# Editing a minibinder against a MarR-family regulator

Target, a MarR-family DNA-binding transcriptional regulator from Eubacteriales (possibly one domain of it): MEQDQNPEFQQSWSKDSERVVSLFKAIHKVYRDQIYKKSRQYGFTGPQIGLIMGLHKNPFSTLNELSECLGLSKSTVSGIVDRLVCQGVVIREIPESNRRIVRLSLSPEWQKNNAINELMNKYIYDTLKNASEEEMEKIISGLEILYSLISKGES

Starting minibinder, 67 residues: SDGFFAFRTWLIVEIMADAAPKNPKARELLKRYYKIKEKYEKTGGSKKELFDAVLILYFMEFFLLDQ

Computed backbone of the complex, before any changes:
């Protein structure tokens, strides 16, 4: 139900909240675009970047699971995965218990030799090194307050 | 599992919703995300559904940049 009894209060509060959300969207888009640009310099396409990051969180997916999840044909997914396998980024495993299933994961050797977290965070670190001490204190304080609000002990 | 992850997830979904009117693939990917989210809510939050949602979010962001 809308609360129209306090239009002045509602308008002011809504404006500040929308500005906060808009800033986060803008910051996220810049961060994402820099990851994409950097990853392209390593020779990865957008679909490959997305799968690398997704498999980092959910190893041992099958081609069928990726195809169904993403709404892509098995041949399309297989083509994306094939390039990642050729680049030494993804490994295929065929479990002894079921040789009809191929599971996918990120190569441990590739992850050891590539600082994937550094790749994702380098832009932010480079940006922040230019901040003054005062700017850094304001950024940290604002983020701590927001984190506290979001992380309040209720789900 | 934590509030920051939930906020980041919501933020990405909002960005994709802003793109949906002009991008048919963004609309399709959002539909798949919401289908998995509904299943997650019905199953009590299985690990599989959570990971599938994360995969869609990463894929959406970077696949669409290639377009």
């Amino acid at each position: 139900m809308e609360q129209d009894q306090n239009p002045e209060f509602q308008q002011s509060w809504s404006k500040d909240s929308e500005r906060v959300v808009s800033l986060f969207k803008a910051i996220h888009k810049v961060y994402r675009d820099q990851i994409y640009k950097k990853s392209r310099q390593y020779g990865f396409t957008g679909p490959q970047i997305g799968l690398i990051m997704g498999l980092h969180k959910n190893p041992f997916s099958t081609l069928n699971e990726l195809s169904e999840c993403l709404g892509l044909s098995k041949s399309t997914v297989s083509g994306i995965v094939d390039r990642l396998v050729c680049q030494g980024v993804v490994i295929r495993e065929i479990p002894e218990s079921n040789r009809r299933i191929v599971r996918l994961s990120l190569s441990p050797e590739w992850q050891k030799n590539n600082a994937i977290n550094e790749l994702m965070n380098k832009y932010i670190y480079d940006t922040l090194k230019n901040a003054s001490e005062e700017e850094m204190e304001k950024i940290i304080s604002g983020l701590e307050i927001l984190y506290s609000l979001i992380s309040k002990g209720e789900s | 599992s934590d509030g920051f992850f939930a906020f980041r997830t919501w933020l990405i979904v909002e960005i994709m919703a802003d793109a949906a009117p002009k991008n048919p693939k963004a609309r399709e990917l959002l539909k798949r995300y919401y289908k998995i989210k509904e299943k997650y809510e019905k199953t009590g939050g299985s690990k599989k559904e959570l990971f599938d949602a994360v995969l869609i979010l990463y894929f959406m962001e970077f696949f669409l940049l290639d377009q």

The site was mostly helical. Binder helix 1 lay along the target stretch from Val21 to Lys29 and reached target Ile150. Binder helix 3 covered a largely nonpolar target surface around Ile35, Pro47, Met53 and Leu70, bordered by Arg32, Tyr36 and Lys57.

No binding measurements were used here; all structures and outcomes were predicted. Each mutant was made from the best design so far, called the parent sequence.

## 1. Phe4Ile and Leu55Glu

Phe4, in helix 1, grazed target Tyr147 and Ile150, while Leu55, in helix 3, rested on target Leu66 and Cys69. The edits were predicted to make the binder stickier toward the target, and both were kept. Ile4 settled against Tyr147 and Ile150, and Glu55 formed a salt bridge with target Lys57. Either the closer fit or the charge pair could explain the gain.

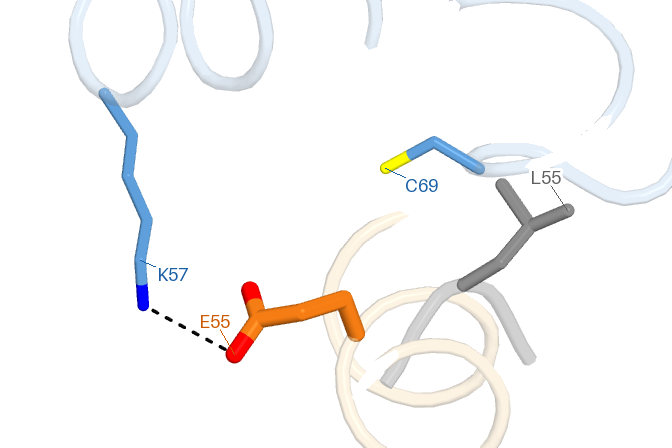
Leu55Glu near target Lys57 and Cys69, with the old binder laid onto the new pose, the old side chain gray, the new one orange and target residues blue. In every panel, a dashed line is a polar contact in that particular model; the description keeps to bonds found in a majority of the models.

## 2. Ile15Lys and Glu61Gln

Ile15, in helix 1, touched target His28 and Lys29. Glu61, in helix 3, hydrogen-bonded to His28 and paired with target Arg32. Relative to the parent sequence, the mutant was expected to bind far worse. No reliable pose emerged, possibly because Lys15 brought positive charge to an already basic patch.

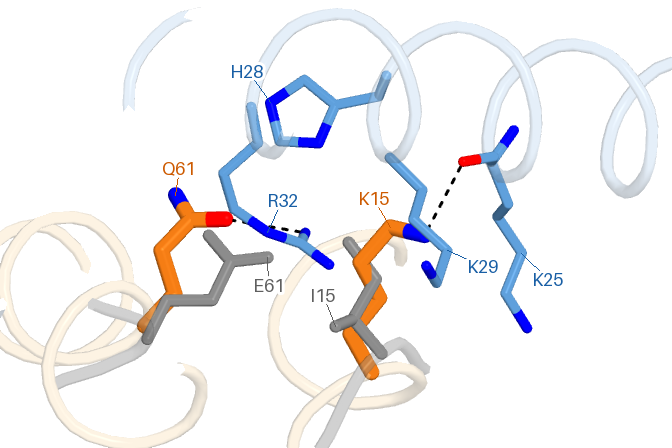
Ile15Lys and Glu61Gln beside target Lys25, His28, Lys29 and Arg32.

## 3. Glu14Leu and Glu61Asp

Glu14 formed a salt bridge with target Lys25, and Glu61 engaged target His28 and Arg32. The mutant was predicted to bind less tightly than the parent sequence. Asp61 kept both polar links, while Leu14 lay against target Val21 and Lys25. Binder Asp18 also lost its bridge to target Lys29, so poorer charge pairing along helix 1 was a likely cause.

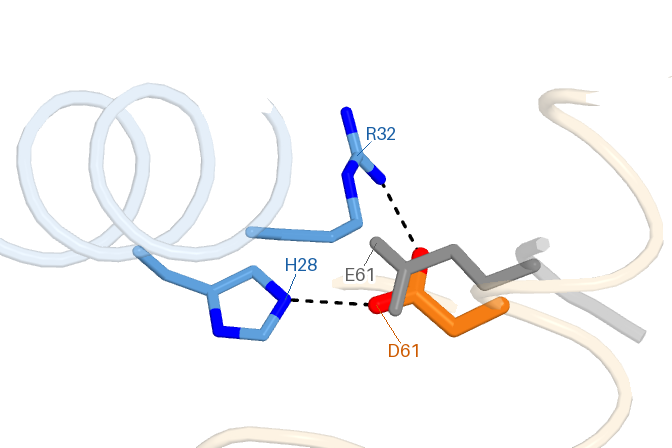
Glu61Asp with target His28 and Arg32.

## 4. Ile4Arg and Phe63Arg

Ile4 sat against target Tyr147 and Ile150, and Phe63, in helix 3, against target Pro47 and Leu72. Carrying both arginines, the binder was modelled as binding far worse than the parent sequence. It could not be placed reliably, and neither nonpolar patch seemed suited to burying a charge.

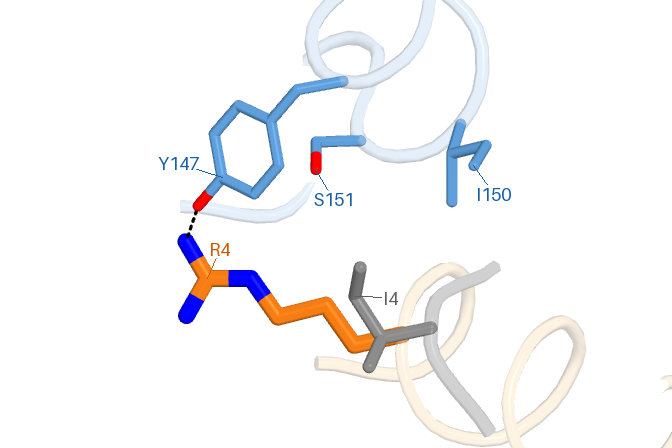
Ile4Arg near target Tyr147, Ile150 and Ser151.

## 5. Glu55Met and Leu65Phe

Glu55 paired with target Lys57, while Leu65 touched target Arg32 and Tyr36, its backbone hydrogen-bonding to the latter. Set against the parent sequence, the mutant's computed binding was far inferior. Met55 only brushed target Cys69, and Phe65 added contact with target Asp33 but lost the hydrogen bond. The extra nonpolar surface apparently could not replace the polar links.

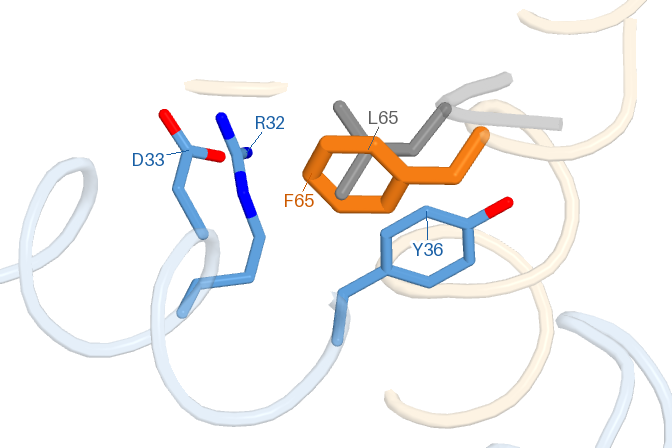
Leu65Phe beside target Arg32, Asp33 and Tyr36.

## 6. Gly3Ser and Leu11Asn

In helix 1, Gly3 skimmed target Ile150, and Leu11 nestled against target Phe24, Lys25 and His28. The edits left the modelled binder far less sticky toward the target. No dependable pose was found. Polar asparagine was probably a poor substitute for a well-packed leucine, though Ser3 may have contributed.

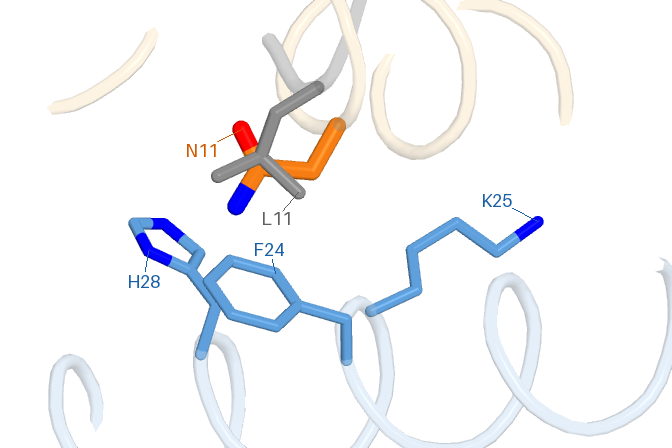
Leu11Asn, laid onto the parent's pose, with target Phe24, Lys25 and His28.

## 7. Ile4Phe and Asp66Asn

Ile4 contacted target Tyr147 and Ile150. Asp66, at the end of helix 3, hydrogen-bonded to target Tyr36 and the backbone of target Gly46. Relative to the parent sequence, predicted binding was far worse, and the pose was uncertain. The starting design had accommodated Phe4, which cast suspicion on losing the carboxylate, a strong hydrogen-bond acceptor.

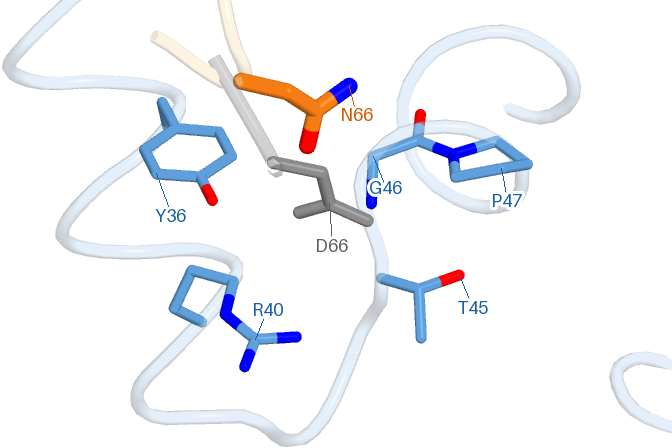
Asp66Asn, laid onto the parent's pose, near target Tyr36, Thr45 and Gly46.

## 8. Glu61Gln and Phe63Tyr

Glu61 engaged target His28 and Arg32, and Phe63 touched target Pro47 and Leu72. The mutant was expected to bind more tightly, and it became the parent sequence. Gln61 gave up the salt bridge but kept the His28 hydrogen bond, and Tyr63 stayed on Pro47. Binder Phe59, Met60 and Asp66 gained contacts with target Met53, Leu72 and Thr45, respectively, suggesting a better-seated helix 3. The result also pointed to Lys15 as the trouble in mutant 2.

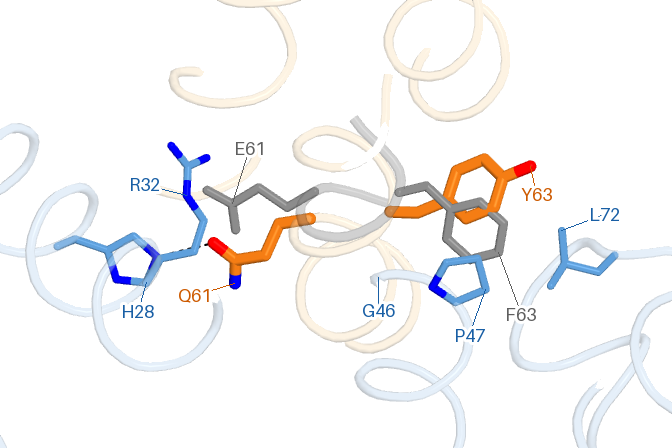
Glu61Gln and Phe63Tyr with target His28, Arg32, Pro47 and Leu72.

## 9. Gly3Tyr and Gln61His

Gly3 hardly reached target Ile150, while Gln61 hydrogen-bonded to target His28 and leaned on target Arg32. Carrying these edits, the binder was predicted to bind far worse than the parent sequence. Either ring might have crowded the interface, but without a trustworthy pose the cause remained open.

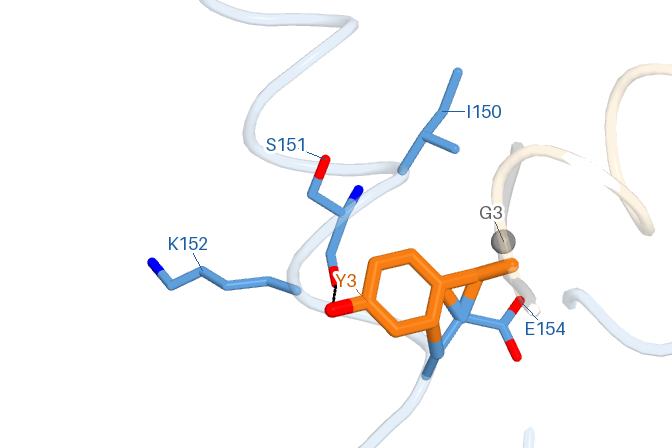
Gly3Tyr near target Ile150, Ser151, Lys152 and Glu154.

## 10. Ile56Pro and Tyr63Phe

Ile56 touched target Cys69, and Tyr63 touched target Pro47. Compared with the parent sequence, modelled binding was far inferior. Pro56 met target Gly71 and Phe63 made broader contact, but binder Asp18 lost its bridges to target Lys25 and Lys29. Proline, which lacks a backbone NH, may have distorted helix 3 and shifted the binder.

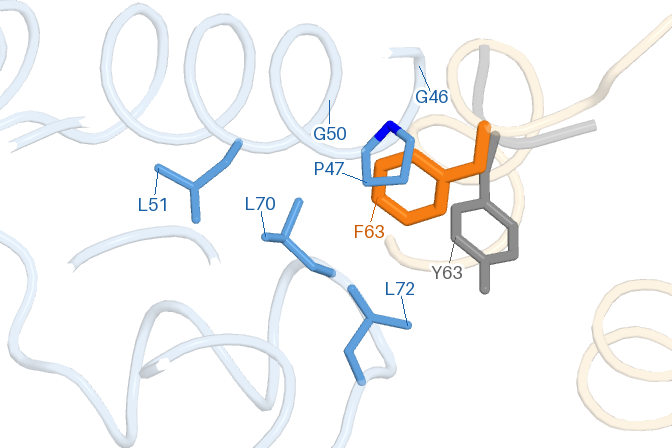
Tyr63Phe among target Gly46, Pro47, Gly50 and Leu72.

## 11. Ile36Ala and Asp66Asn

Ile36, in helix 2, had no lasting target contact, whereas Asp66 hydrogen-bonded to target Tyr36 and Gly46. The edits were computed to render the binder far less sticky. Asn66 still touched Tyr36 but made neither hydrogen bond, supporting the suspicion from mutant 7. Ala36 stayed off the interface, though it might have loosened the binder's fold.

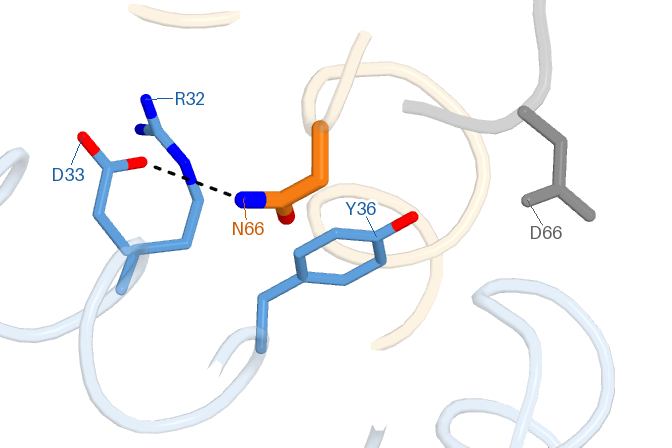
Asp66Asn near target Arg32, Asp33 and Tyr36, with the old binder laid onto the new pose.

## 12. Gln61Tyr and Tyr63Phe

Gln61 contacted target His28 and Arg32, and Tyr63 lay on target Pro47. Relative to the parent sequence, the mutant was predicted to bind far worse. Tyr61 hydrogen-bonded to the backbone of target Lys29 instead of to His28, and binder Ile15 and Asp18 lost hold of that lysine. Phe63 added target Gly46 and Gly50. Bulk at position 61 may have displaced helix 1, though losing the Tyr63 hydroxyl could also have mattered.

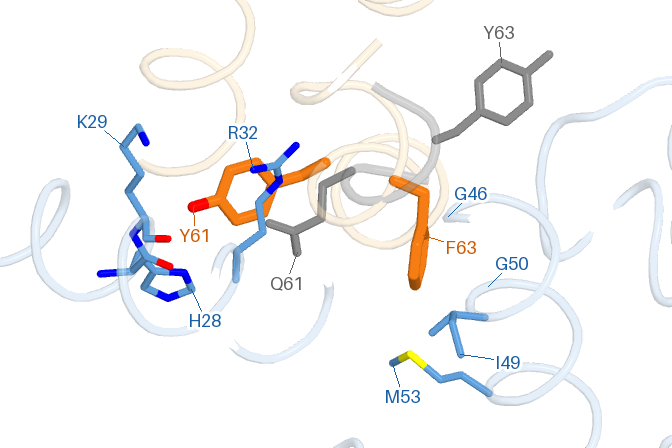
Gln61Tyr and Tyr63Phe with target His28, Lys29, Arg32, Gly46 and Gly50.

## 13. Ile15Glu and Phe59Leu

Ile15 touched target Lys25, His28 and Lys29. Phe59, in helix 3, spanned target Met53, Gly54, Lys57, Cys69 and Leu70. The mutant was expected to bind far less tightly than the parent sequence. Glu15 paired with target Arg32 and hydrogen-bonded to His28, which lost its bond to binder Gln61. Leu59 held no stable contact, and the missing aromatic packing probably contributed to the drop.

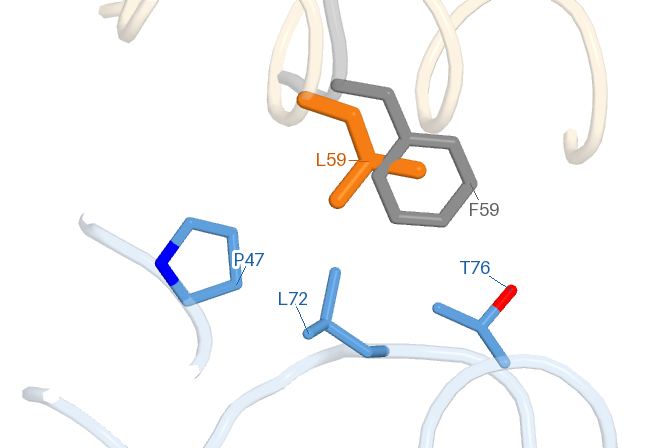
Phe59Leu with target Pro47, Leu72 and Thr76, the old binder laid onto the new pose.

## 14. Arg32Leu and Phe62Val

The binder's Arg32, in helix 2, hydrogen-bonded to the backbone of target Gly71. Phe62 sat among target Arg32, Ile35, Gly46, Ile49 and Met53. Carrying both edits, the binder was computed to bind far worse than the parent sequence, with no well-defined pose. Valine was probably too small for that pocket, although its effect was not isolated.

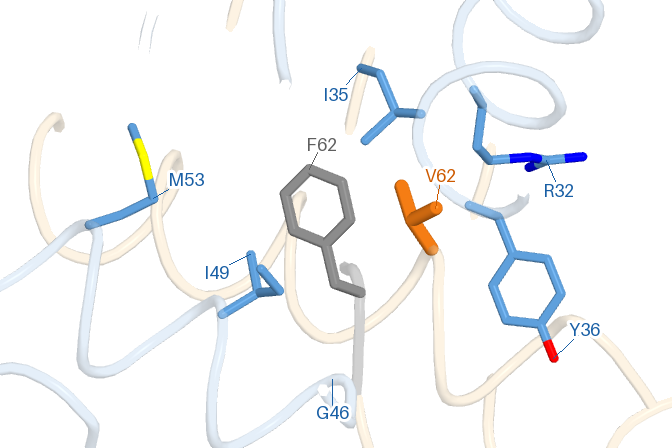
Phe62Val among target Arg32, Ile35, Tyr36, Ile49 and Met53.

## 15. Phe59Met and Asp66Glu

Phe59 covered the target patch around Met53 and Leu70, and Asp66 hydrogen-bonded to target Tyr36 and Gly46. Set against the parent sequence, predicted binding was far inferior. Met59 lost target Met53 and Lys57, Glu66 lost the Tyr36 hydrogen bond, and binder Glu55 lost its salt bridge. Both edits preserved broad chemical character, so shape and reach seemed to matter.

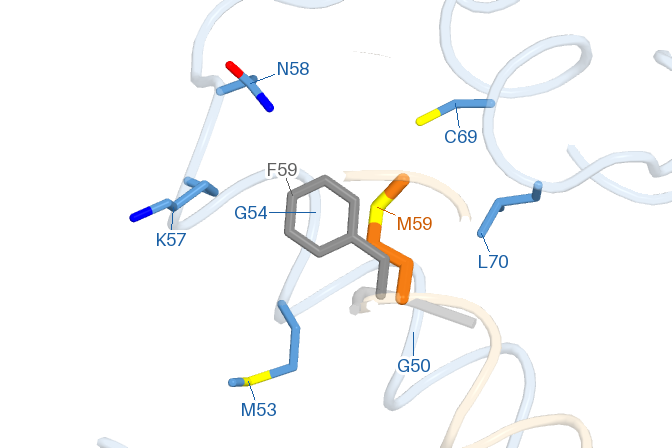
Phe59Met near target Met53, Gly54, Lys57, Cys69 and Leu70.

## 16. Tyr58Ile and Phe62Ala

Tyr58 made glancing contact with target His28, while Phe62 filled the pocket by target Ile35, Ile49 and Met53. The edits were predicted to leave the binder far less sticky. As in mutant 14, shrinking Phe62 coincided with an unresolved pose, suggesting that its ring was an anchor.

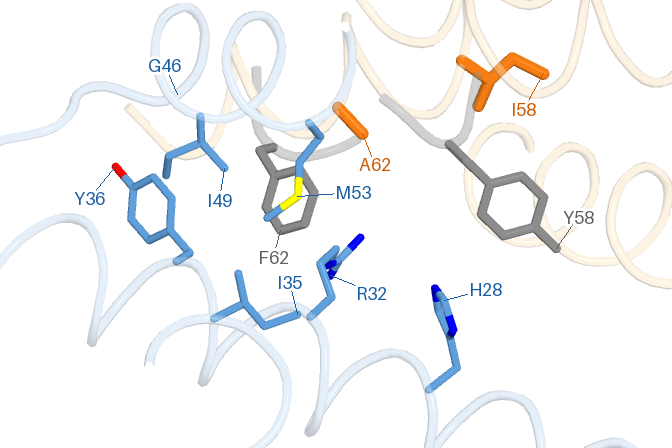
Tyr58Ile and Phe62Ala, laid onto the parent's pose, with target His28, Ile35, Ile49 and Met53.

## 17. Ile15Phe and Tyr63Leu

Ile15 rested on target Lys25, His28 and Lys29, and Tyr63 on target Pro47. Relative to the parent sequence, modelled binding was worse. Leu63 stayed on Pro47, but Phe15 moved to target Arg32. Binder Asp18 lost its bridge to Lys29 and binder Gln61 its bond to His28, perhaps because the larger ring disturbed its neighbours.

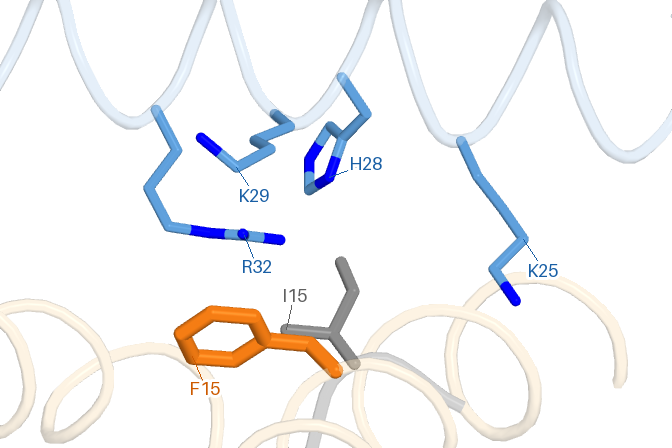
Ile15Phe beside target Lys25, His28, Lys29 and Arg32.

## 18. Asn23Tyr and Ile56Ala

Asn23, in a loop, made no persistent target contact, and Ile56 touched target Cys69. The mutant was predicted to bind more tightly, and it became the parent sequence. Tyr23 remained off the interface, while Ala56 formed a backbone-to-backbone hydrogen bond with Cys69. Binder Arg32 gained a salt bridge to target Glu68, although binder Asp52 also neared that like charge. The smaller alanine may have allowed a closer approach, but neither edit was tested alone.

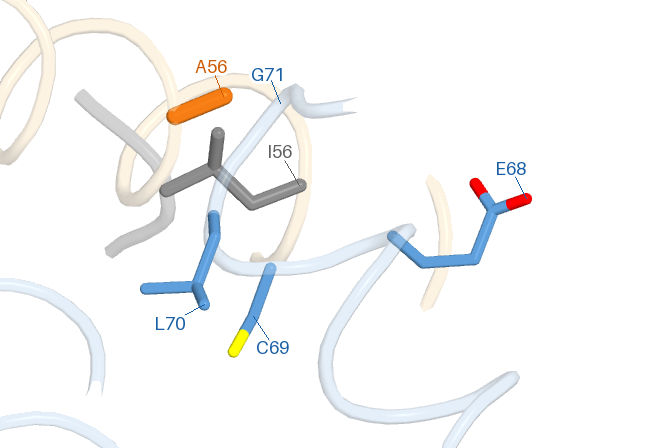
Ile56Ala with target Glu68, Cys69, Leu70 and Gly71.

## 19. Lys31Glu and Phe59Tyr

Lys31, in helix 2, had no regular target partner, and Phe59 lay on target Gly50, Met53 and Leu70. Carrying these edits, the binder was expected to bind about like the parent sequence, which was retained. Glu31 found no partner either, and Tyr59 kept the same contacts, suggesting room for a hydroxyl on the ring.

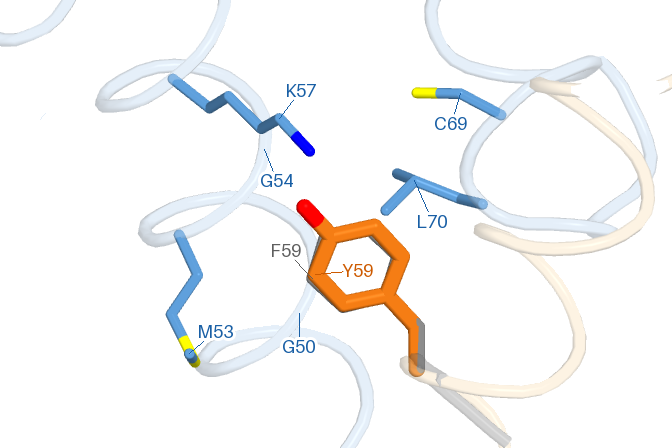
Phe59Tyr near target Gly50, Met53 and Leu70.

## The best design and what the target favored

Mutant 18 was the best design, with a confidently modelled interface and far better predicted binding than the start. It carried Phe4Ile, Asn23Tyr, Leu55Glu, Ile56Ala, Glu61Gln and Phe63Tyr.

Final sequence: SDGIFAFRTWLIVEIMADAAPKYPKARELLKRYYKIKEKYEKTGGSKKELFDAVEALYFMQFYLLDQ

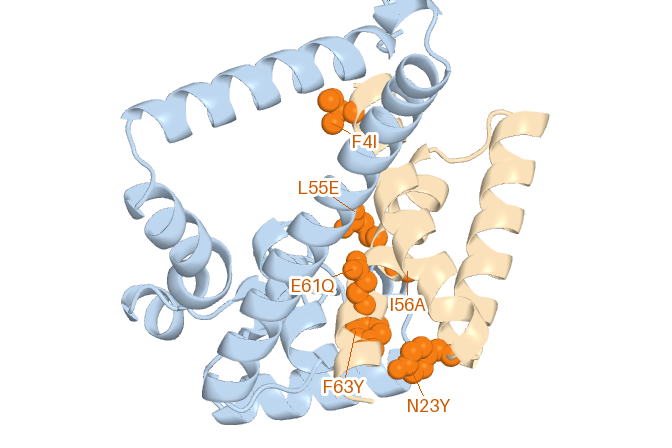
The final complex, with the target pale blue, the binder pale orange and side chains that differ from the start as orange spheres.

Because edits came in pairs, preferences at single positions remained inferences. The predictions favored an aromatic face on binder helix 3: Phe62 in the pocket by target Ile35, Ile49 and Met53, phenylalanine or tyrosine at 59, and Tyr63 over target Pro47. Around it they favored Asp66 for target Tyr36 and Gly46, Gln61 for target His28, Glu55 for target Lys57, and a small Ala56 beside target Cys69. On helix 1 they favored aliphatic side chains at 4, 11 and 15, alongside the unedited Phe7 and Trp10, with acids at 14 and 18 facing target Lys25.

The predictions disfavored designs with positive charge at binder positions 4, 15 or 63, a polar residue at 11, a ring at 15 or 61, proline at 56, a nonaromatic residue at 59 or 62, or even a close substitute for Asp66.